Fitting an antibody to the helices of a DUF4164 protein

A surface that mixes hydrophobic side chains with charged ones poses an awkward problem: a binder has to cover the former without stripping water from the latter and leaving them unpaired. The largely helical site on a DUF4164 family protein from an unclassified Variovorax was such a surface, and the binder was an antibody Fv. All structures and binding effects described here were predicted by computation, not measured in a laboratory.

Target sequence: MTQTSTAGSEDATPLEEALAKNVDATEEVRRTADELAIVRAVLDKVPDGAPPEDIELAAERAEELEGGLSSAAEKLDEVNDTLAEELKARGTTNG

Starting heavy and light chains: VH: QVHLQQSGAELMKPGASVKISCKATGYTLSYNIMEWVKQRPGHGLEWLGEIIPAIDKTHYNEKFKGKATFTTDTSSNTAYMQLSSLTSEDSAVYYCSRTHFSGRLYYWGQGTSVTVSS VL: DIVMTQATPSIPVTPGESVSISCRSNKSLLGLFTPIYLYWFLQRPGQSPRLLIFRVSNRFSGVPDRFSGSGSGTAFTLRISRVEAADVGIYFCLQSTLGPGTFGAGTKLELK

Co-folded model of the target and the binder:
């Protein structure tokens, strides 16, 4: 297997991939926060007689958002693992 | 039953402003997303933006910033869109649509025709 | 902004045929953990659009099971089995997963 002068661009690909995932995760977390604010607004209307369908949909969405946040944490763990591997590789392969 | 009733057709002069109403029945506007969509013959559907009263946020399609302004009146359960500085390119049918933050519902008003003529 | 492309502007059909309508995005709509908010609508002549499919593959209440949606990433399909005369009209896809919502240009389904 030959090692050529393109090693730098190959190293940048894992970091670029990790950054893209982190940017996407950040946007999805912001969306989740907005959706949770809407869920809370619906639940605040329960004493005022919010329609039962809206309450049911809010509860279902809250459950989905909870699951989504758990998945986000797992995906961010993958990003952290990628960054940790890259840092280790650069620290140990100073050649 | 969910229903979105829009105001009637408008015939306008260039440079004027128009305000279109969208009254919701069968649900409360304050915890839903209200969107606005433009349809011209031969141009398909264009998303103008959304207003989310529950979190006091409004998002505009960049193409229509400064052209369209969204407001709501929660006491009358009505959403509004104002179009300013009208030109012939603003001649279209405009829809309000109600969406749910879960992505599971999507209802449309009947449309409001706006005609701008010189 | 995400561009949604429906490459086929019109599809002539005979009742009883099956048809597929394509919708492609210029960027993957696949999120890390959120659903793909991809919708299909039918607009019959003289009417406002009506929801058929939400979140790629879920039929809206009252939509016949001969309508089905599929896809992921950048490519999405609406399939209509056993087309009926009432199915004529313009079919639009819409994405609201990334940035401002954007519609496909529409695909007209018309009887031969």
């Amino acid at each position: 297997m030959t090692q050529t002068s393109t090693a730098g661009s190959e190293d940048a690909t894992p970091l670029e991939e990790a950054l893209a995932k982190n940017v996407d995760a950040t946007e999805e977390v912001r969306r989740t926060a907005d959706e949770l604010a809407i869920v809370r607004a619906v639940l605040d209307k329960v004493p005022d007689g919010a329609p039962p369908e809206d309450i049911e949909l809010a509860a279902e969405r809250a459950e989905e958002l909870e699951g989504g946040l758990s998945s986000a944490a797992e995906k961010l763990d993958e990003v952290n693992d990628t960054l940790a591997e890259e840092l280790k590789a650069r620290g140990t392969t100073n050649g | 039953q969910v229903h979105l009733q829009q105001s009637g057709a408008e015939l306008m002069k260039p440079g004027a402003s128009v305000k279109i109403s969208c009254k919701a029945t069968g649900y409360t506007l304050s915890y839903n997303i209200m969107e606005w969509v433009k349809q011209r013959p031969g141009h398909g559907l264009e998303w103008l933006g959304e207003i989310i009263p529950a979190i006091d946020k409004t998002h505009y399609n960049e193409k229509f910033k400064g052209k369209a302004t969204f407001t709501t009146d929660t006491s009358s359960n009505t959403a509004y869109m104002q179009l300013s500085s009208l030109t012939s390119e603003d001649s279209a049918v405009y829809y309000c649509s109600r969406t749910h933050f879960s992505g599971r519902l999507y209802y449309w008003g009947q449309g409001t025709s706006v005609t701008v003529s010189s | 902004d995400i561009v949604m492309t429906q490459a086929t502007p019109s599809i002539p059909v005979t009742p009883g045929e099956s048809v597929s309508i394509s919708c492609r995005s210029n960027k993957s709509l696949l999120g890390l953990f959120t659903p793909i908010y991809l919708y299909w609508f039918l607009q019959r002549p003289g009417q406002s659009p009506r929801l058929l499919i939400f979140r790629v593959s879920n039929r809206f209440s009252g939509v016949p099971d001969r309508f089905s949606g599929s896809g992921s990433g950048t490519a999405f399909t609406l399939r209509i089995s056993r087309v009926e005369a009432a199915d004529v009209g313009i079919y639009f896809c819409l994405q609201s997963t990334l940035g401002p919502g954007t519609f496909g240009a529409g695909t007209k389904l018309e009887l031969k």

Residues were numbered sequentially along each chain, not by an antibody convention. Each step made one or more replacements in the reference, the best design up to that point.

The first step was heavy Ser102Asn, in CDR-H3, where the serine rested against target Arg61. Judged against the reference, it conferred no real change in predicted binding. The variant could not be placed confidently on the target, so the asparagine's contacts were unknown. Serine stayed.

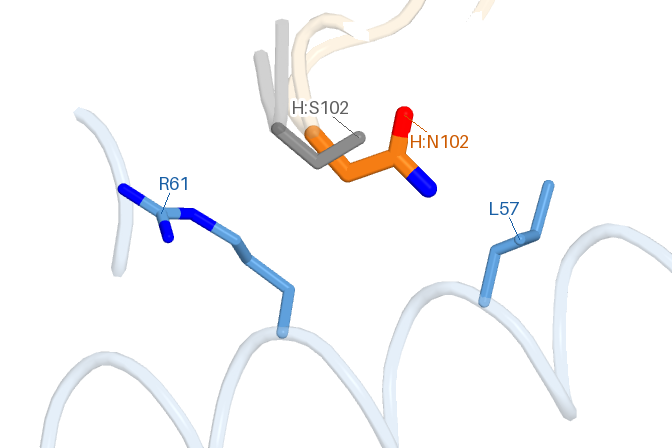
Heavy Ser102Asn, with the old side chain in gray, the new one in orange and target Leu57 and Arg61 in blue. In every panel, a dashed line is a polar contact in that particular model; some don't hold up in repeat predictions, and the text doesn't count them.

Light Arg55Lys changed a CDR-L2 arginine that formed a salt bridge with target Glu64 while lying near the like charge of target Arg61. With lysine in place, the binder underperformed the reference in the predictions. No reliable pose emerged, but since both residues are positive, arginine's longer reach or broader hydrogen bonding may have mattered. Arginine was retained.

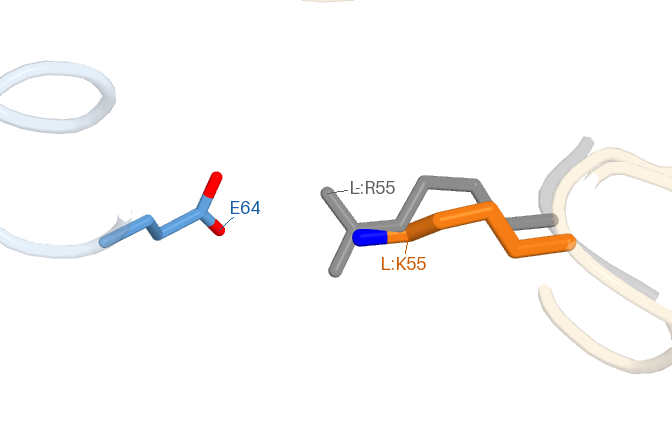
Light Arg55Lys, laid onto the earlier design's pose, with target Glu64.

Heavy Ile55Leu/Lys57His altered CDR-H2. The isoleucine touched target Asp34, Ala37 and Ile38, and the lysine paired with that same aspartate. Our calculations indicated that the pair was roughly neutral toward complex formation, and it was not adopted. The pose was uncertain, although tolerance of a mostly uncharged histidine suggested that the salt bridge contributed little.

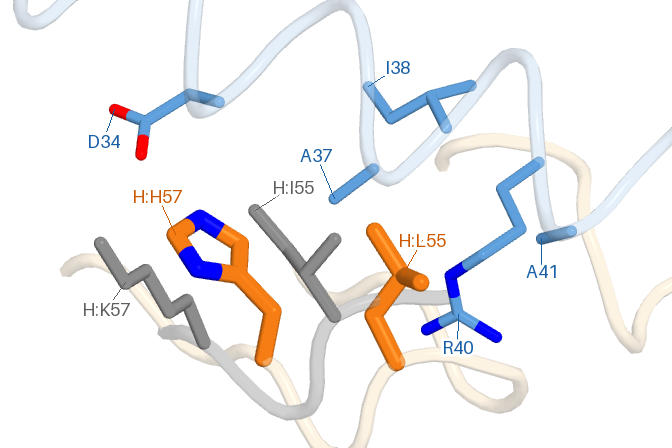
Heavy Ile55Leu/Lys57His with target Asp34, Ala37, Ile38, Arg40 and Ala41.

Heavy Ser102Thr returned to the serine beside target Arg61. One would expect this variant to bind about as tightly as the reference. Threonine made the same contact, while heavy Lys57 stopped packing against target Asp34 and light Thr97 lost a backbone hydrogen bond to target Arg31. The extra methyl group apparently brought no net benefit, and serine remained.

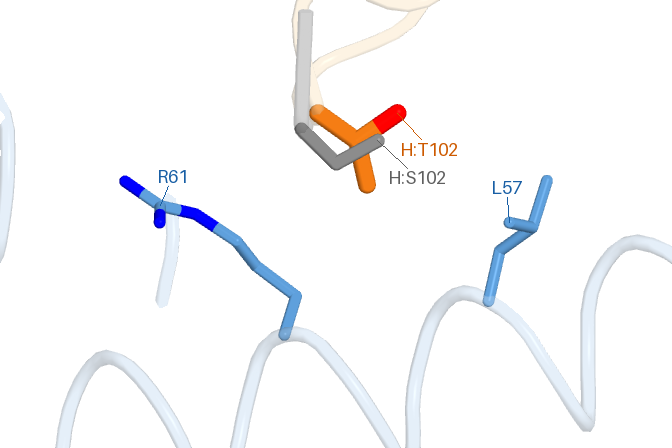
Heavy Ser102Thr with target Leu57 and Arg61.

Light Tyr37Phe removed the hydroxyl from a CDR-L1 tyrosine that hydrogen-bonded to target Arg61. Basically, this pushed predicted binding upward. The phenylalanine ring lay against target Arg31. A hydroxyl must give up water to enter an interface, and perhaps its hydrogen bond had not repaid that cost. This variant became the reference.

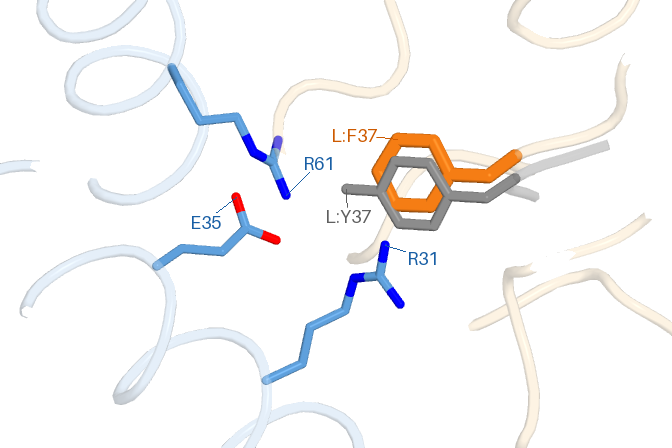
Light Tyr37Phe with target Arg31, Glu35 and Arg61.

Heavy Ser102Gly took away the small side chain that touched target Arg61. Judged against the reference, it conferred greatly diminished binding in the model and was discarded. There was no dependable pose to inspect. Because asparagine and threonine had been tolerated, one plausible reading was that glycine left the loop too flexible.

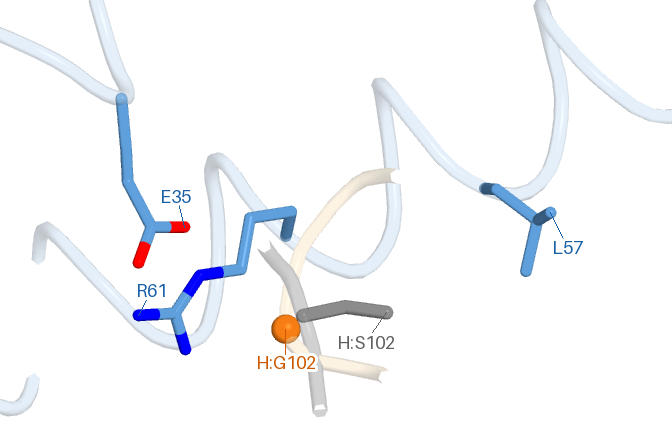
Heavy Ser102Gly with target Glu35, Leu57 and Arg61.

The next step combined heavy Tyr31Asp/Ile52Val with light Gly31Arg/Thr34Arg. Heavy Tyr31 covered target Val42, Lys45, Pro51 and Asp54, and heavy Ile52 touched target Ile38. Light Gly31 grazed target Glu28, which light Thr34 held through backbone and side-chain hydrogen bonds. With these replacements, the binder was predicted to underperform the reference, and the set was dropped.

Heavy Asp31 formed a salt bridge with target Lys45, heavy Val52 still touched target Ile38, and both new arginines paired with target Glu28. However, heavy Asp31 sat near target Asp54, light Arg34 sat near target Arg31, and light Phe33 lost its backbone hydrogen bond to target Glu28. Repulsion and lost aromatic packing may have outweighed the new salt bridges, though no single replacement could be blamed.

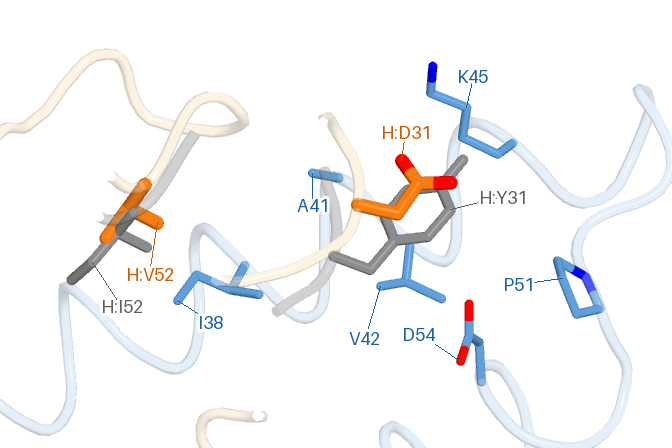
Heavy Tyr31Asp/Ile52Val with target Ile38, Val42, Lys45, Pro51 and Asp54.

Light Gly31Asn added a neutral, polar side chain where glycine had only brushed target Glu28. One would expect the variant to bind about as tightly as the reference. Asparagine made only a glancing contact with target Arg31, and CDR-H3 gained some interactions while losing others, which may have evened out. It was not kept.

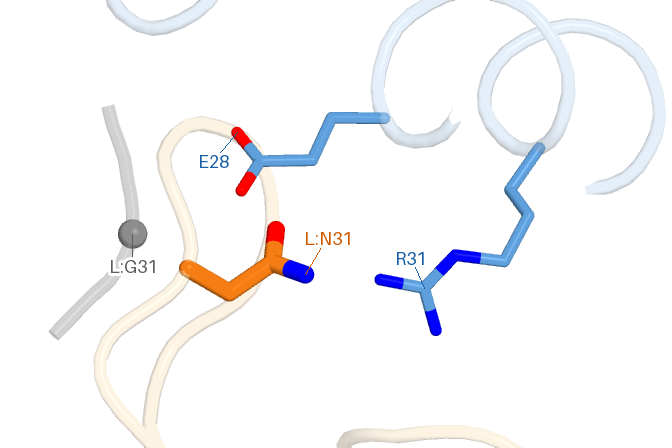
Light Gly31Asn with target Glu28 and Arg31.

Light Gly31Arg, this time alone, replaced the same glycine at the edge of target Glu28. In short, it pushed computed binding upward. The arginine formed salt bridges with target Asp24, Glu27 and Glu28, and elsewhere heavy Arg98 paired with target Glu53. A long, positive side chain probably suited this acidic cluster as asparagine could not, a benefit that the earlier combination had apparently masked. The replacement was carried forward.

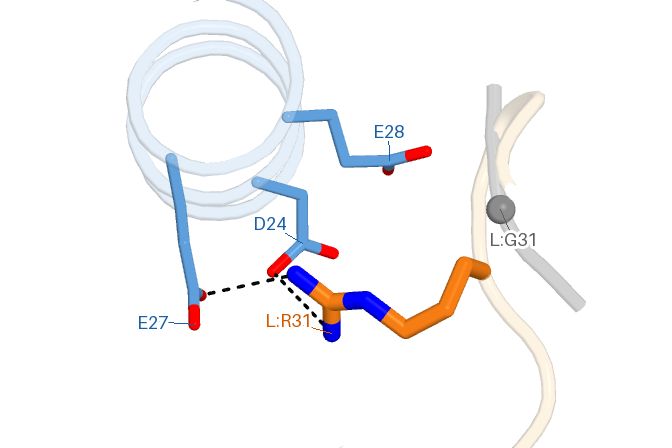
Light Gly31Arg with target Asp24, Glu27 and Glu28.

Light Arg31Glu reversed the charge facing target Asp24, Glu27 and Glu28. Judged against the reference, it conferred sharply diminished predicted binding. The glutamate lay close to target Glu28, the salt bridges disappeared and the binder shifted. With arginine favorable, asparagine neutral and glutamate strongly unfavorable, charge was the likeliest explanation. Arginine stayed.

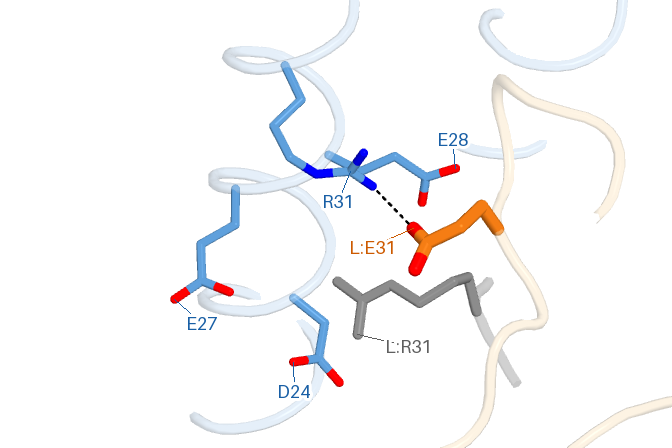
Light Arg31Glu with target Asp24, Glu27, Glu28 and Arg31.

Heavy Tyr27Phe/Ser30Val/Tyr31Leu came together with light Thr34Leu. Heavy Tyr27 and Ser30 had no consistent contact with the target. Heavy Tyr31 still covered target Val42, Lys45, Pro51 and Asp54, and light Thr34 still hydrogen-bonded to target Glu28. With all four in place, the modelled binder outperformed the reference and took its place.

Heavy Phe27 remained out of steady contact, heavy Val30 met target Lys45, and heavy Leu31 lay against target Val42, Lys45, Val46 and Asp54. Light Leu34 rested on a different patch, formed by target Glu64, Leu65 and Gly68. The pose shifted, bringing heavy Ala54 onto target Ala41, Val42 and Lys45 and breaking the salt bridge between heavy Lys57 and target Asp34. Better hydrophobic packing on both chains probably explained the gain, but the credit belonged to the group.

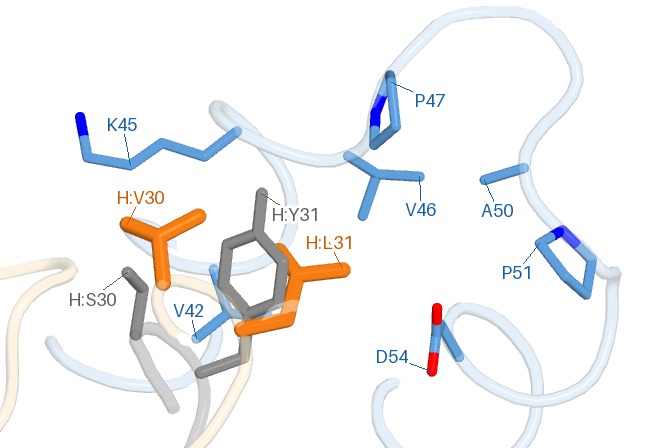
Heavy Ser30Val/Tyr31Leu with target Val42, Lys45, Val46, Pro47 and Asp54.

Heavy Leu31Trp/Arg104Tyr changed the leucine lying against target Val42, Lys45, Val46 and Asp54, along with an arginine that now only skimmed target Leu57, Glu60 and Glu64. Our calculations indicated that the pair strongly disfavored complex formation, so it was rejected. Tryptophan touched target Ala41, Val42, Lys45 and Asp54, and tyrosine touched target Leu57, but the binder moved and heavy Ala54 lost its recent contacts. The bulky indole may have displaced the neighboring loop, or losing a positive charge near the glutamates may have hurt.

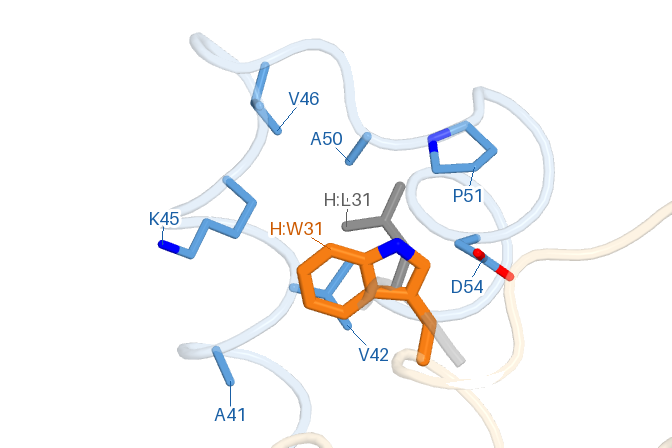
Heavy Leu31Trp with target Ala41, Val42, Lys45, Val46 and Asp54.

Heavy Leu31Phe, at the same leucine, was combined with light Arg31Gln/Leu34Pro/Arg55Glu. In the reference, light Arg31 bridged to target Glu28 and Glu35, though it was also near target Arg31 and Arg61. Light Leu34 rested on target Glu64, Leu65 and Gly68, and light Arg55 paired with target Glu64. One would expect this variant to bind more weakly than the reference, and it was set aside.

Heavy Phe31 contacted target Val42, Val46, Ala50 and Asp54. Light Gln31 offered a hydrogen bond to target Arg31 in place of the salt bridges, light Pro34 found no lasting partner, and light Glu55 faced the like charge of target Glu64. The light-chain losses offered a reasonable explanation, although the effects could not be separated.

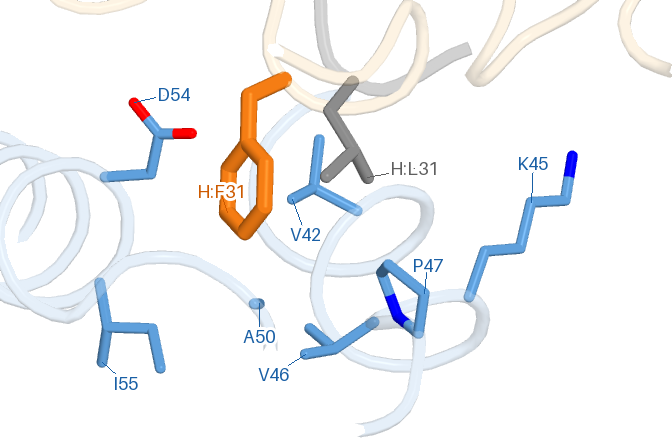
Heavy Leu31Phe with target Val42, Lys45, Val46, Ala50 and Asp54.

Another step joined heavy Ile55Thr/Phe101Lys to light Leu32Arg/Leu98Phe. Heavy Ile55 touched target Ile38, while heavy Phe101 sat among target Ile38, Val39, Val42, Ala58 and Arg61. Light Leu32 contacted target Glu28, Ala72 and Lys75, and light Leu98 leaned on target Arg31. Basically, the set pushed predicted binding steeply downward, and none of it was kept. No trustworthy pose was available. Putting a charged lysine into the phenylalanine's largely hydrophobic seat was a natural suspect, but any of the four could have contributed.

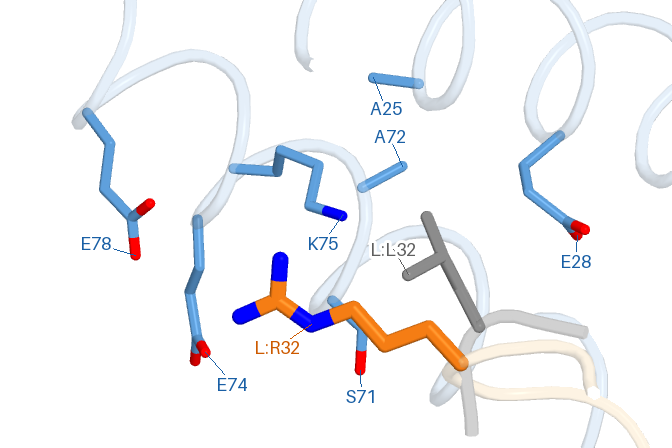
Light Leu32Arg, laid onto the earlier design's pose, with target Ala25, Glu28, Ala72 and Lys75.

Heavy Ile55Val trimmed one carbon from the side chain touching target Ile38. Judged against the reference, it conferred no appreciable change in computed binding. Valine preserved the contact, suggesting that the extra carbon did little. Isoleucine remained.

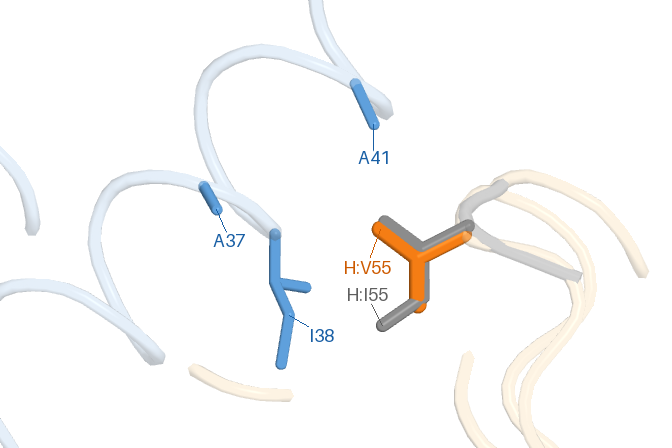
Heavy Ile55Val with target Ala37, Ile38 and Ala41.

Heavy His100Ser/Ser102Asn changed a histidine that lay against target Leu57 and a serine that by now only grazed target Leu57 and Arg61. With this pair in place, the binder was predicted to outperform the reference, and both replacements were kept.

Heavy Ser100 maintained contact with target Leu57. Heavy Asn102 packed against target Leu57 and Glu60, making a backbone-to-backbone hydrogen bond with the former and another hydrogen bond with the latter. Elsewhere, heavy Thr28 engaged target Asp54, and heavy Leu31 exchanged target Val42 and Lys45 for Pro47. Asparagine alone had been neutral in the starting design, so the gain may have come from the smaller residue at heavy position 100, from the pairing, or from the altered surroundings.

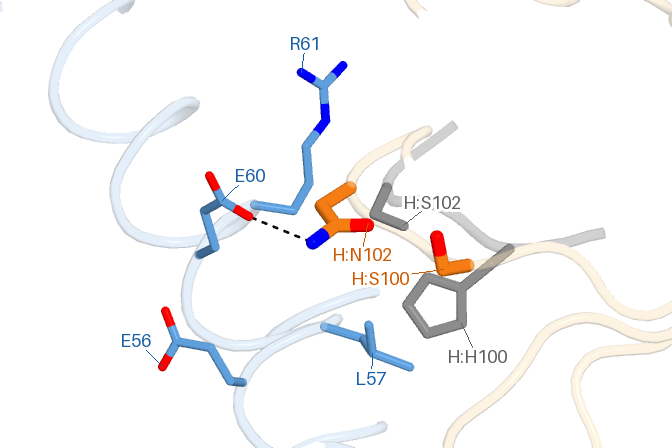
Heavy His100Ser/Ser102Asn with target Glu56, Leu57, Glu60 and Arg61.

That variant was the best overall, with a confidently modelled interface and far better predicted binding than the start. It carried heavy Tyr27Phe/Ser30Val/Tyr31Leu/His100Ser/Ser102Asn and light Gly31Arg/Thr34Leu/Tyr37Phe.

Final sequences: VH: QVHLQQSGAELMKPGASVKISCKATGFTLVLNIMEWVKQRPGHGLEWLGEIIPAIDKTHYNEKFKGKATFTTDTSSNTAYMQLSSLTSEDSAVYYCSRTSFNGRLYYWGQGTSVTVSS VL: DIVMTQATPSIPVTPGESVSISCRSNKSLLRLFLPIFLYWFLQRPGQSPRLLIFRVSNRFSGVPDRFSGSGSGTAFTLRISRVEAADVGIYFCLQSTLGPGTFGAGTKLELK

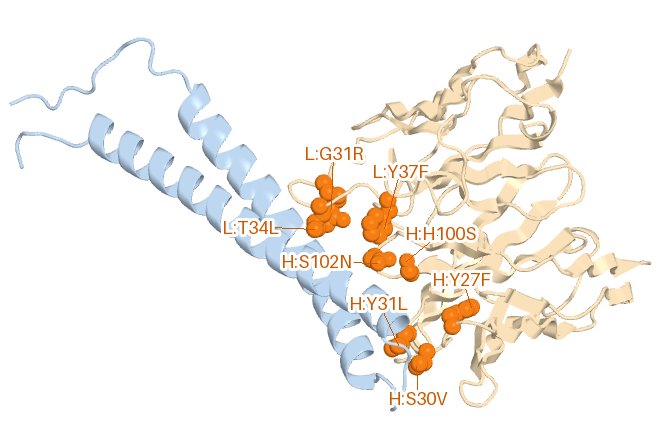
The final complex, with the target in pale blue, the binder in pale orange and side chains that differ from the start as orange spheres.

Against this target, the predictions favored hydrophobic contacts flanked by well-placed arginines. Heavy Phe101 sat among target Val39, Val42, Ala58 and Arg61, aliphatic residues at heavy 30 and 31 met the loop around target Pro47, and light Leu32, Phe33 and Leu34 lay along the helices, although none of these was tested alone. Heavy 55 accepted valine as readily as isoleucine. Near target Leu57 and Glu60, the favored pairing was a small serine at heavy 100 with a hydrogen-bonding asparagine at heavy 102.

The clearest individual preferences were for phenylalanine over tyrosine at light 37 and for arginine at light 31 and 55, facing target Glu28 and Glu64. The predictions argued against an acid at light 31, lysine at light 55 and glycine at heavy 102. Less directly, they disfavored combinations that put charges into hydrophobic contacts or introduced large aromatics at heavy 31 and 104.